Designing an antibody Fv against a DUF5348 domain-containing protein

The target is a DUF5348 domain-containing protein from Thermanaerothrix, or possibly one domain of it.

Target sequence: MGHRVEVILRTQGGRQLPWMVVHQGRVLPITEWGRAWVDWDGEHYLVRLEGQICELWHNTAETVWYLRDVAGSTHPA

Starting heavy chain (HC) and light chain (LC), each numbered sequentially: VH: EVQLQQSGPELVQPGASVKISCKTSGYTFTKRYIHWVKQSHGKSLEWIGGITPYYGYTSYKQSFKDKATLTVDKSSSTAYMELNSLTSEDSAVYYCATSRLKYWGQGTLVTVSA VL: DILLTQSPAILSVSPGERVSFSCRASQSVFEVLHWFQQRINGSPRLLIEYASKLLSGIPSRFSGSGSGTDFTLTINSVESEDIADYYCQQDFKYPLTFGSGTKLEIK

All structures and binding effects described here are predicted by computer, and none has been measured in a laboratory.

Does HC R32W/Y54R strengthen the binder's hold on the target? No, predicted binding gets weaker. HC Tyr54 rests against the target's loop residue Trp40, which the arginine only grazes. HC Trp32 trades a faint touch on target Pro76 and Ala77 for an equally faint one on Asp39. Nearby, HC Lys31 and Tyr33 gain hydrogen bonds, but HC Thr52 loses its bond to the backbone of target Val38, and HC Tyr57 comes off that residue. This rearrangement may be the cost, though it cannot be assigned to either change alone. The starting sequence remains the working design.

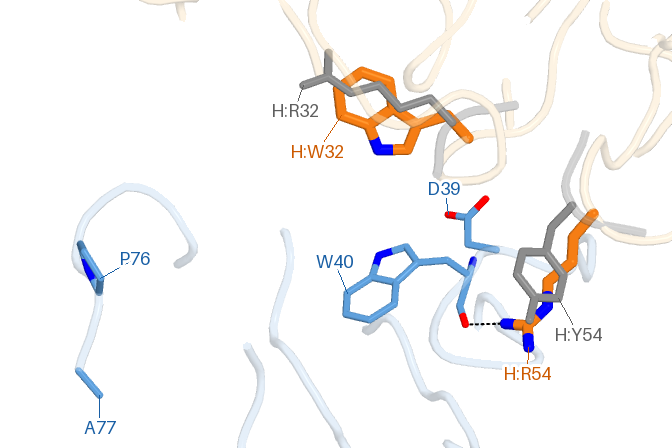
HC R32W/Y54R near target Asp39, Trp40, Pro76 and Ala77, with old side chains in gray, new ones in orange and target residues in blue. These views use one predicted model apiece and draw its polar contacts as dashes; the description keeps to bonds found in a majority of the models.

What happens to binding in the HC Y57V mutant? It likely stays put. The ring of HC Tyr57 lies against target Val38, while the shorter valine makes no lasting contact with the target. Giving up this packing at no clear cost suggests that it contributes little. The working design keeps its tyrosine.

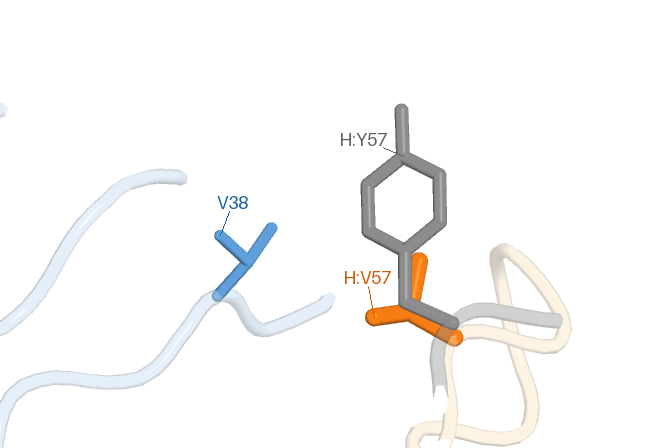
HC Y57V beside target Val38.

Suppose HC Y33R were introduced. What would happen to binding? It would likely improve. HC Tyr33 only brushes target Asp39, whereas the arginine packs against Trp37 on the same strand. HC Tyr55 also gains a hydrogen bond to the backbone of target Trp40. Arginine's long chain and flat, charged tip suit an aromatic surface, and the neighboring aspartate may make a positive charge welcome, although no salt bridge appears in the model. This mutant becomes the working design.

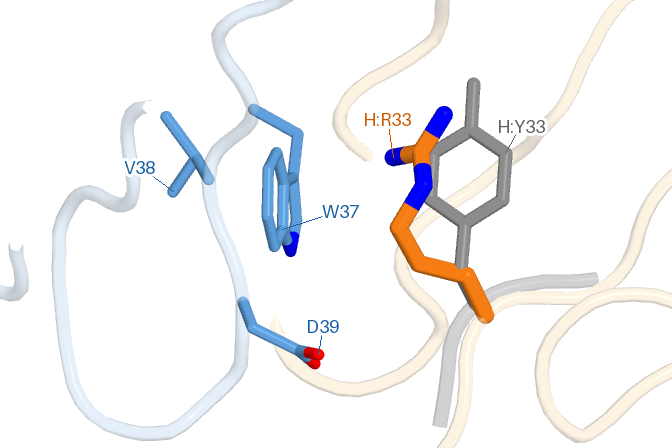
HC Y33R with target Trp37, Val38 and Asp39.

What is the likely effect of HC Y55A/Y57D? A predicted loss in binding. HC Tyr55 covers target Val38, Asp39 and Trp40 and hydrogen-bonds to the Trp40 backbone, and alanine keeps none of this. HC Asp57 still packs on Val38, now joined by HC Thr52. Since position 57 has already tolerated valine, losing Tyr55 is the more plausible cause, but a negative charge brought near target Asp39 could also hurt. Neither change is kept.

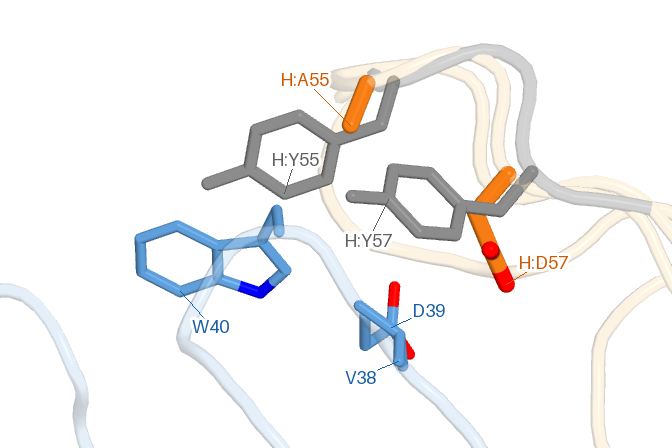
HC Y55A/Y57D along target Val38, Asp39 and Trp40.

Would HC Y57V with LC Y94E disrupt binding? No, predicted binding looks undisturbed. HC Val57 again lets go of target Val38. LC Glu94 lies against target Arg35 as the tyrosine does, and LC Asp91 adds some packing there. Glutamate might seem a natural partner for arginine, but it forms no new salt bridge, perhaps because LC Asp91 already pairs with that charge. The working design stays as it is.

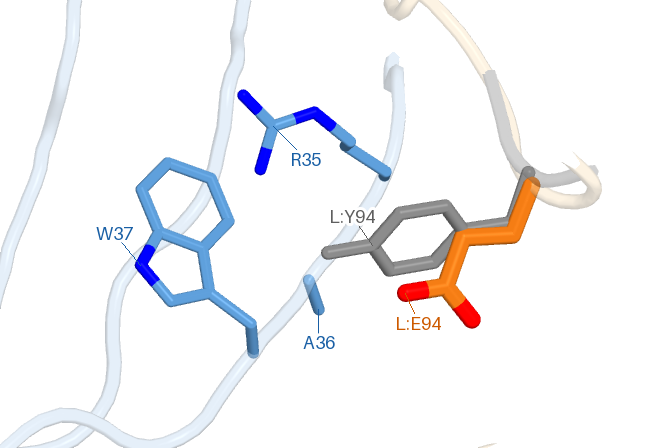
LC Y94E near target Arg35, Ala36 and Trp37.

Is HC T52N/Y55I expected to tighten the binder's grip? No, predicted binding gets much weaker. HC Asn52 preserves the threonine's hydrogen bond to the target's Val38 backbone and its packing on Asp39. HC Ile55, however, just skims Val38, so the tyrosine's broad contact and its bond to Trp40 are gone. That is the visible loss, but the drop is larger than in the mutant with alanine at 55, which hints that asparagine has a cost of its own. Both changes are dropped.

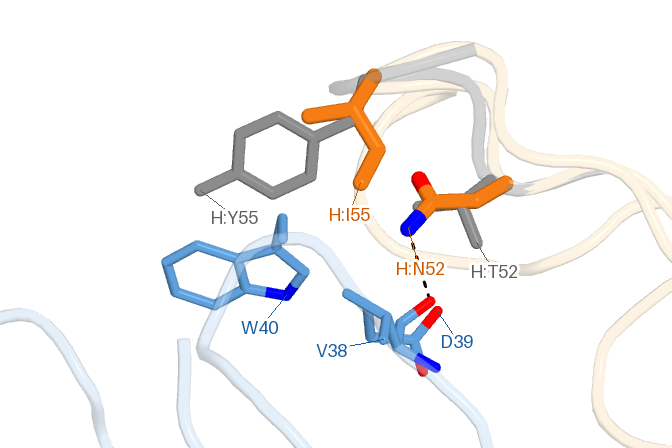
HC T52N/Y55I beside target Val38, Asp39 and Trp40.

What happens to binding in the LC F30K/Y50R mutant? It likely falls sharply. In the working design, LC Phe30 lies across target Glu32, Arg48 and Ile53, and LC Tyr50 sits on the loop residues Val70 and Ala71. The mutant cannot be placed reliably on the target, so its contacts are unknown. Long, positive side chains are plausibly poor substitutes for rings on these partly nonpolar patches, and LC Lys30 could be repelled by target Arg48. Either change might be responsible, and neither is carried forward.

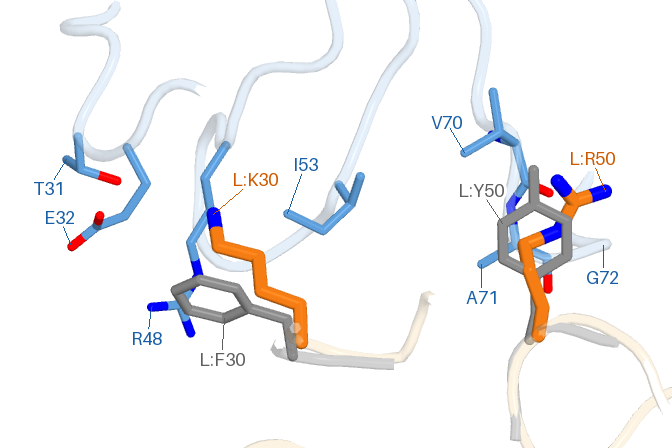
LC F30K/Y50R, laid onto the working design's pose, with target Thr31, Glu32, Arg48, Ile53, Val70, Ala71 and Gly72.

Suppose the binder carried LC F30N/F92W. How would binding respond? It would probably improve. LC Phe92 packs on target Trp33, Gly34 and Ile53. The larger tryptophan keeps those contacts and the backbone hydrogen bond with Arg35, and also reaches Glu32, Leu46 and Val47. LC Asn30 stays on Ile53 and replaces ring packing with hydrogen bonds to Glu32 and Arg48, while LC Tyr94 picks up target Trp37. Fuller coverage of this largely hydrophobic patch is an appealing explanation, though the new polar bonds could contribute too. Both changes enter the working design.

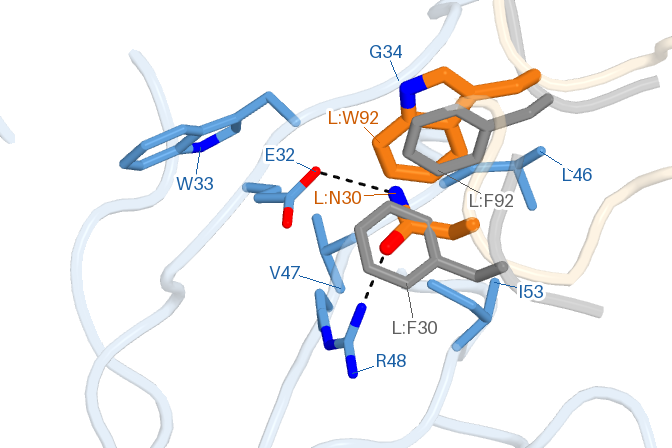
LC F30N/F92W among target Glu32, Trp33, Gly34, Leu46, Val47, Arg48 and Ile53.

What is the likely effect of HC Y54R with LC N30F? A predicted gain in binding. This time HC Arg54 both packs on target Trp40, as the tyrosine does, and hydrogen-bonds to its backbone. The restored LC Phe30 swaps the asparagine's hydrogen bonds for packing on target Glu32, Arg48 and Ile53, so those bonds appear dispensable. HC Tyr57 gains contact with target Trp37, and HC Tyr55 leaves Asp39. Arg54 also appears in the weaker first mutant, where it hardly reaches Trp40, so its value may depend on its neighbors. The gain belongs to the pair, and the working design now differs from the start by HC Y33R/Y54R and LC F92W.

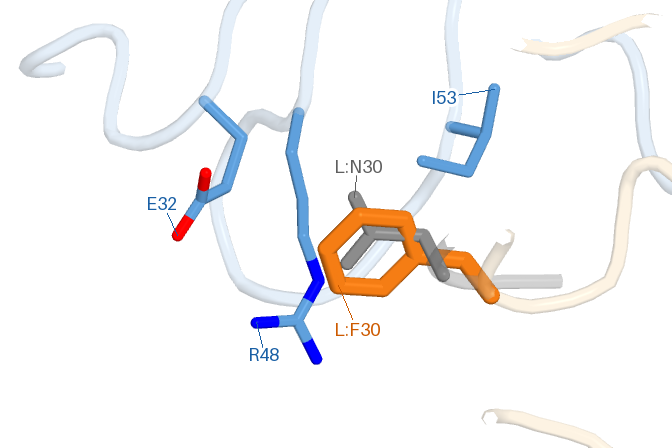
LC N30F against target Glu32, Arg48 and Ile53.

Would HC R33K with LC V32L disrupt binding? Yes, binding is predicted to suffer. HC Arg33 by now packs on both Trp37 and Asp39 of the target, and lysine makes only glancing contact with them. LC Leu32 sits on target Ile53 just as valine does. Among other shifts, HC Tyr57 loses target Trp37 and LC Trp92 loses Val47. Lysine keeps the charge, so arginine's flat tip may be what counts, although the bulkier leucine could also be nudging LC Trp92. The working design is unchanged.

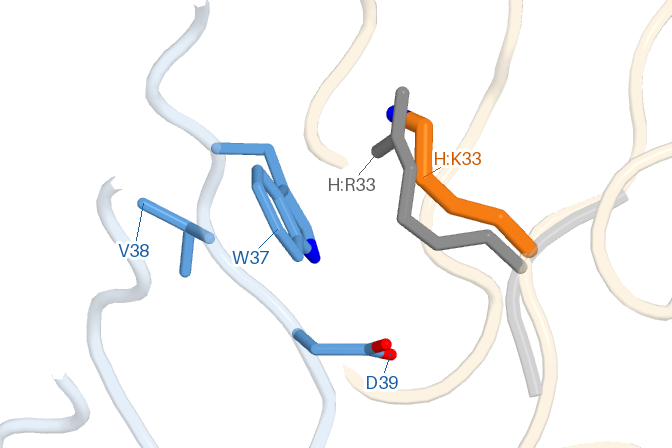
HC R33K with target Trp37, Val38 and Asp39.

Does HC T52N with LC K93Q strengthen binding? No, predicted binding is far weaker. HC Asn52 hydrogen-bonds to the target backbone at Asp39 as well as Val38, and HC Arg33 adds a bond to Val38. Yet position 52 stops packing on Val38, HC Tyr55 loses both Val38 and its bond to Trp40, and HC Tyr57 leaves Trp37. LC Gln93 gives up the lysine's contact with target Gly34 and only grazes Trp33 and Arg35. Both mutants containing Asn52 fare badly, which suggests that it unsettles its loop, though neither tests it alone. These changes are set aside.

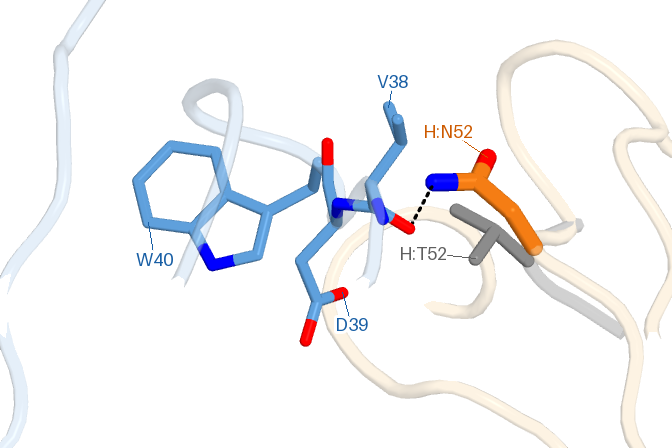
HC T52N beside target Val38, Asp39 and Trp40.

What happens to binding with HC Y57S and LC E49H? It likely stays about level. HC Ser57 gives up the tyrosine's packing on target Trp37 and Val38, retaining only a light touch on Val38. In the framework, LC His49 reaches target Thr74, where the glutamate has no stable contact. The two effects could cancel, but the result also fits the earlier sign that position 57 can do without a ring. Neither change is adopted.

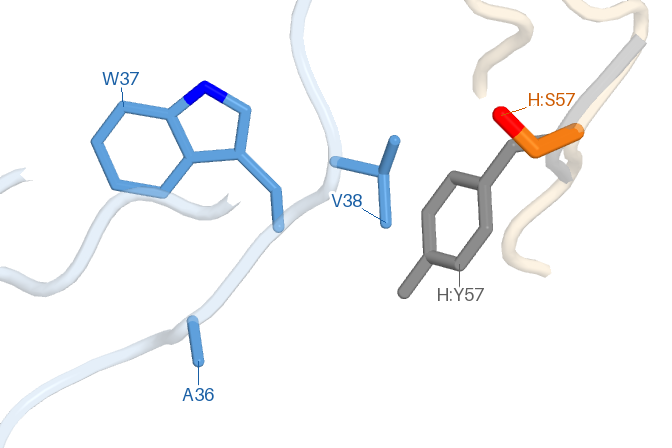
HC Y57S near target Ala36, Trp37 and Val38.

Suppose HC T52L were made on its own. What would happen to binding? It would probably weaken a great deal. Leucine still packs on target Asp39, but it has no hydroxyl and loses both the hydrogen bond and the packing at Val38. HC Tyr55 also comes off Val38, HC Tyr57 off Trp37 and HC Arg33 off Asp39. New hydrogen bonds from HC Lys31 and Arg33 evidently do not compensate. Since asparagine keeps the bond to Val38 and its mutants also do poorly, threonine's compact shape probably matters along with its hydroxyl. HC Thr52 stays.

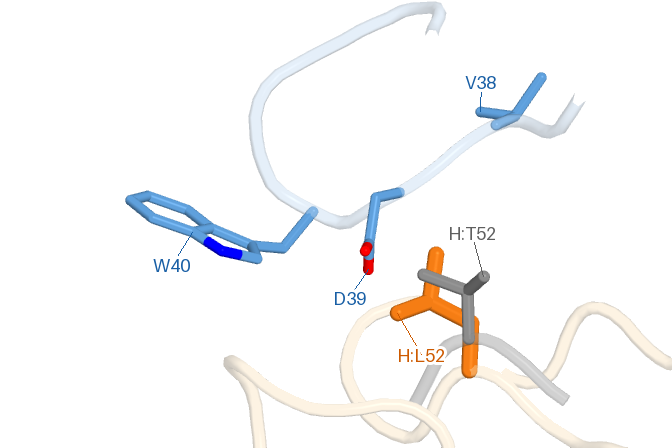
HC T52L beside target Val38, Asp39 and Trp40.

What is the likely effect of HC S99Y? No real change in predicted binding. Position 99 lies in the third HC binding loop, often central to an antibody's grip, but neither serine nor the much larger tyrosine holds a contact with the target. The added ring seems to have nothing to rest on, and the serine is retained.

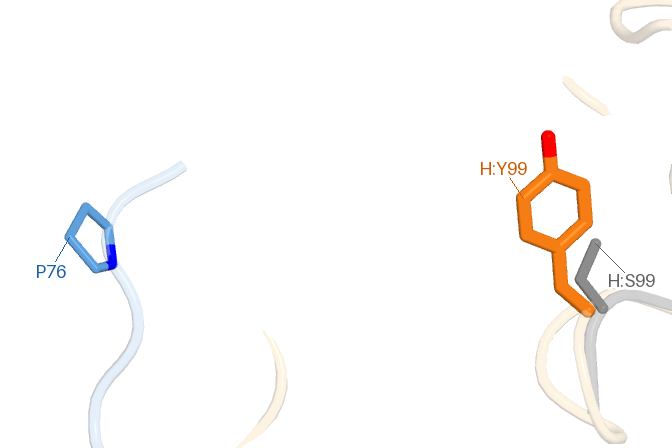
HC S99Y with target Pro76.

Would HC K102Q/Y103E disrupt binding? No, modelled binding looks much the same. These positions in the same loop have no persistent contact with the target before or after. Removing a positive charge and adding a negative one probably matters little at this distance from the interface. The working design carries on without them.

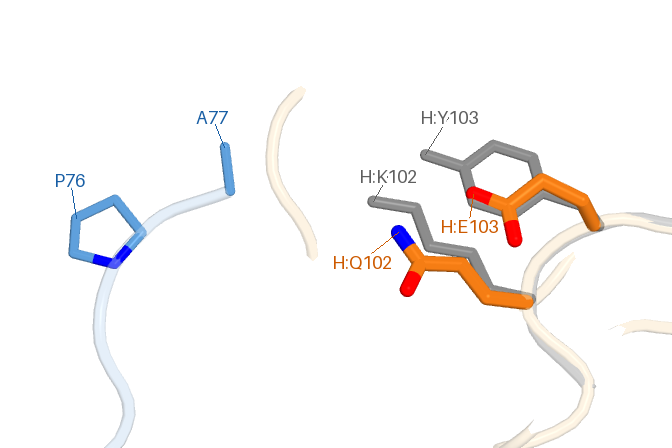
HC K102Q/Y103E with target Pro76 and Ala77.

Does HC R100K strengthen the binder's hold? No, predicted binding stays roughly where it is. HC Arg100 sits close to the target's Arg68, a pairing of like charges, and lysine leaves a positive charge in the same neighborhood. The mutant therefore says little about whether relieving that repulsion would help. The arginine remains.

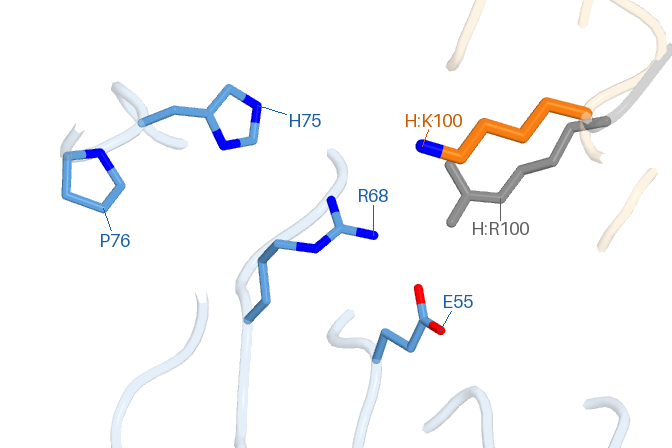
HC R100K near target Glu55, Arg68, His75 and Pro76.

What happens to binding in the mutant combining HC Y57D and LC W92N? It likely drops steeply. HC Tyr57 normally packs on target Trp37 and Val38, while LC Trp92 spans Glu32 to Gly34 along with Leu46, Val47 and Ile53. No dependable bound arrangement emerges for the mutant. A small, polar asparagine could hardly cover the tryptophan's patch, making it the leading suspect. Still, both mutants with HC Asp57 lose ground, so that charge may share the blame. Neither change is kept.

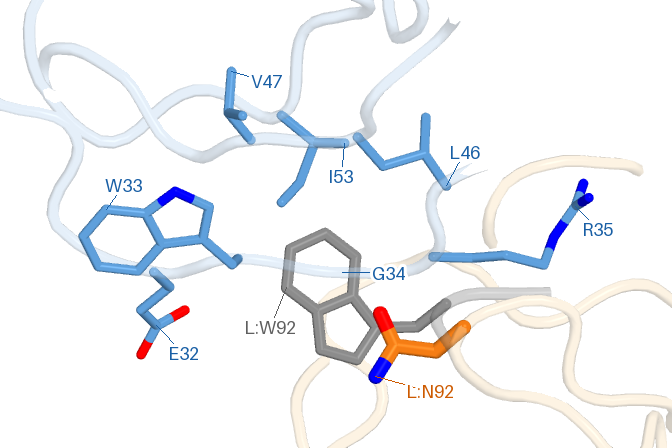
LC W92N with target Glu32, Trp33, Gly34, Arg35, Leu46, Val47 and Ile53.

Suppose LC F30W were introduced. What would binding do? Probably little at all. Tryptophan packs on the same target residues as phenylalanine, namely Glu32, Arg48 and Ile53. Unlike at LC position 92, the larger ring finds no further partners, which may be why it brings no clear gain. The working design keeps LC Phe30.

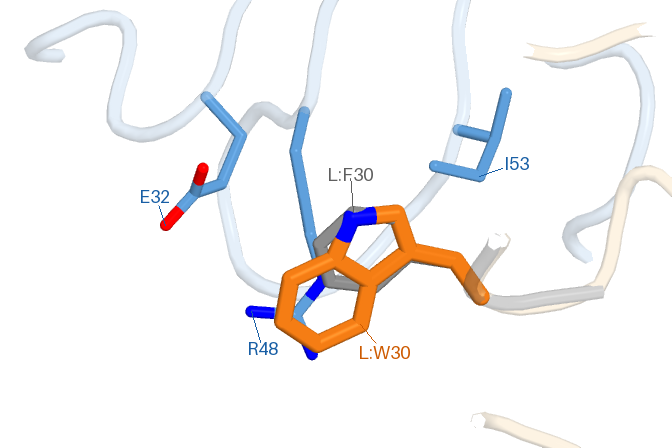
LC F30W against target Glu32, Arg48 and Ile53.

The best design overall carries HC Y33R/Y54R and LC F92W. It is predicted to bind far better than the starting antibody, and its interface is modelled with confidence.

Final sequences: VH: EVQLQQSGPELVQPGASVKISCKTSGYTFTKRRIHWVKQSHGKSLEWIGGITPRYGYTSYKQSFKDKATLTVDKSSSTAYMELNSLTSEDSAVYYCATSRLKYWGQGTLVTVSA VL: DILLTQSPAILSVSPGERVSFSCRASQSVFEVLHWFQQRINGSPRLLIEYASKLLSGIPSRFSGSGSGTDFTLTINSVESEDIADYYCQQDWKYPLTFGSGTKLEIK

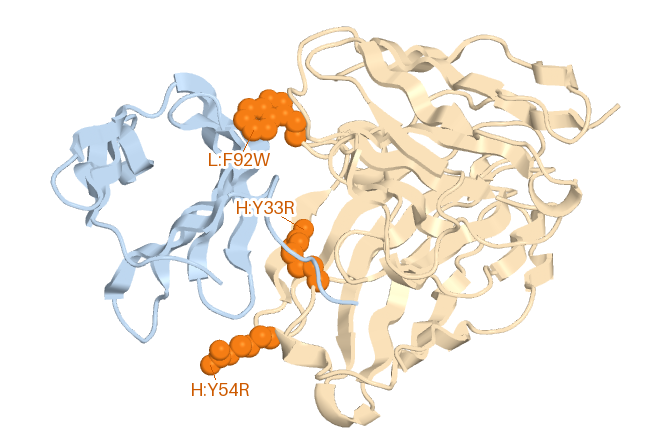
The whole final complex, with the target in pale blue, the binder in pale orange and the side chains that differ from the start as orange spheres.

The predictions favor a binder that follows the target from Glu32 to Trp40 and covers the adjoining patch around Ile53. On the HC side, they favor arginine at 33 against target Trp37 and Asp39, and a compact threonine at 52 bonded to the Val38 backbone. Tyrosine at 55 and arginine at 54 both pack on Trp40 and bond to its backbone. Only positions 33 and 52 in this group have support from single changes, and the benefit of Arg54 seems to depend on context.

On the LC side, the predictions favor a large aromatic residue at 92, with tryptophan reaching target Leu46 and Val47. Position 30 accepts phenylalanine or tryptophan over Ile53, and asparagine appears workable too. LC Asp91 supplies a salt bridge to target Arg35 and is sensibly retained, though it is never varied.

They weigh against leucine or asparagine at HC 52, removing the ring at HC 55, a small polar residue at LC 92, and positive charges at LC 30 and 50 together. Lysine at HC 33 and aspartate at HC 57 also deserve caution, though most of these warnings rest on paired changes. Small neutral residues at HC 57, glutamate at LC 94 and the changes tried at HC 99, 100, 102 and 103 make little predicted difference. Across these mutants, extra hydrogen bonds alone are a poor guide, and the favored designs are those that also preserve close packing along the target's strands.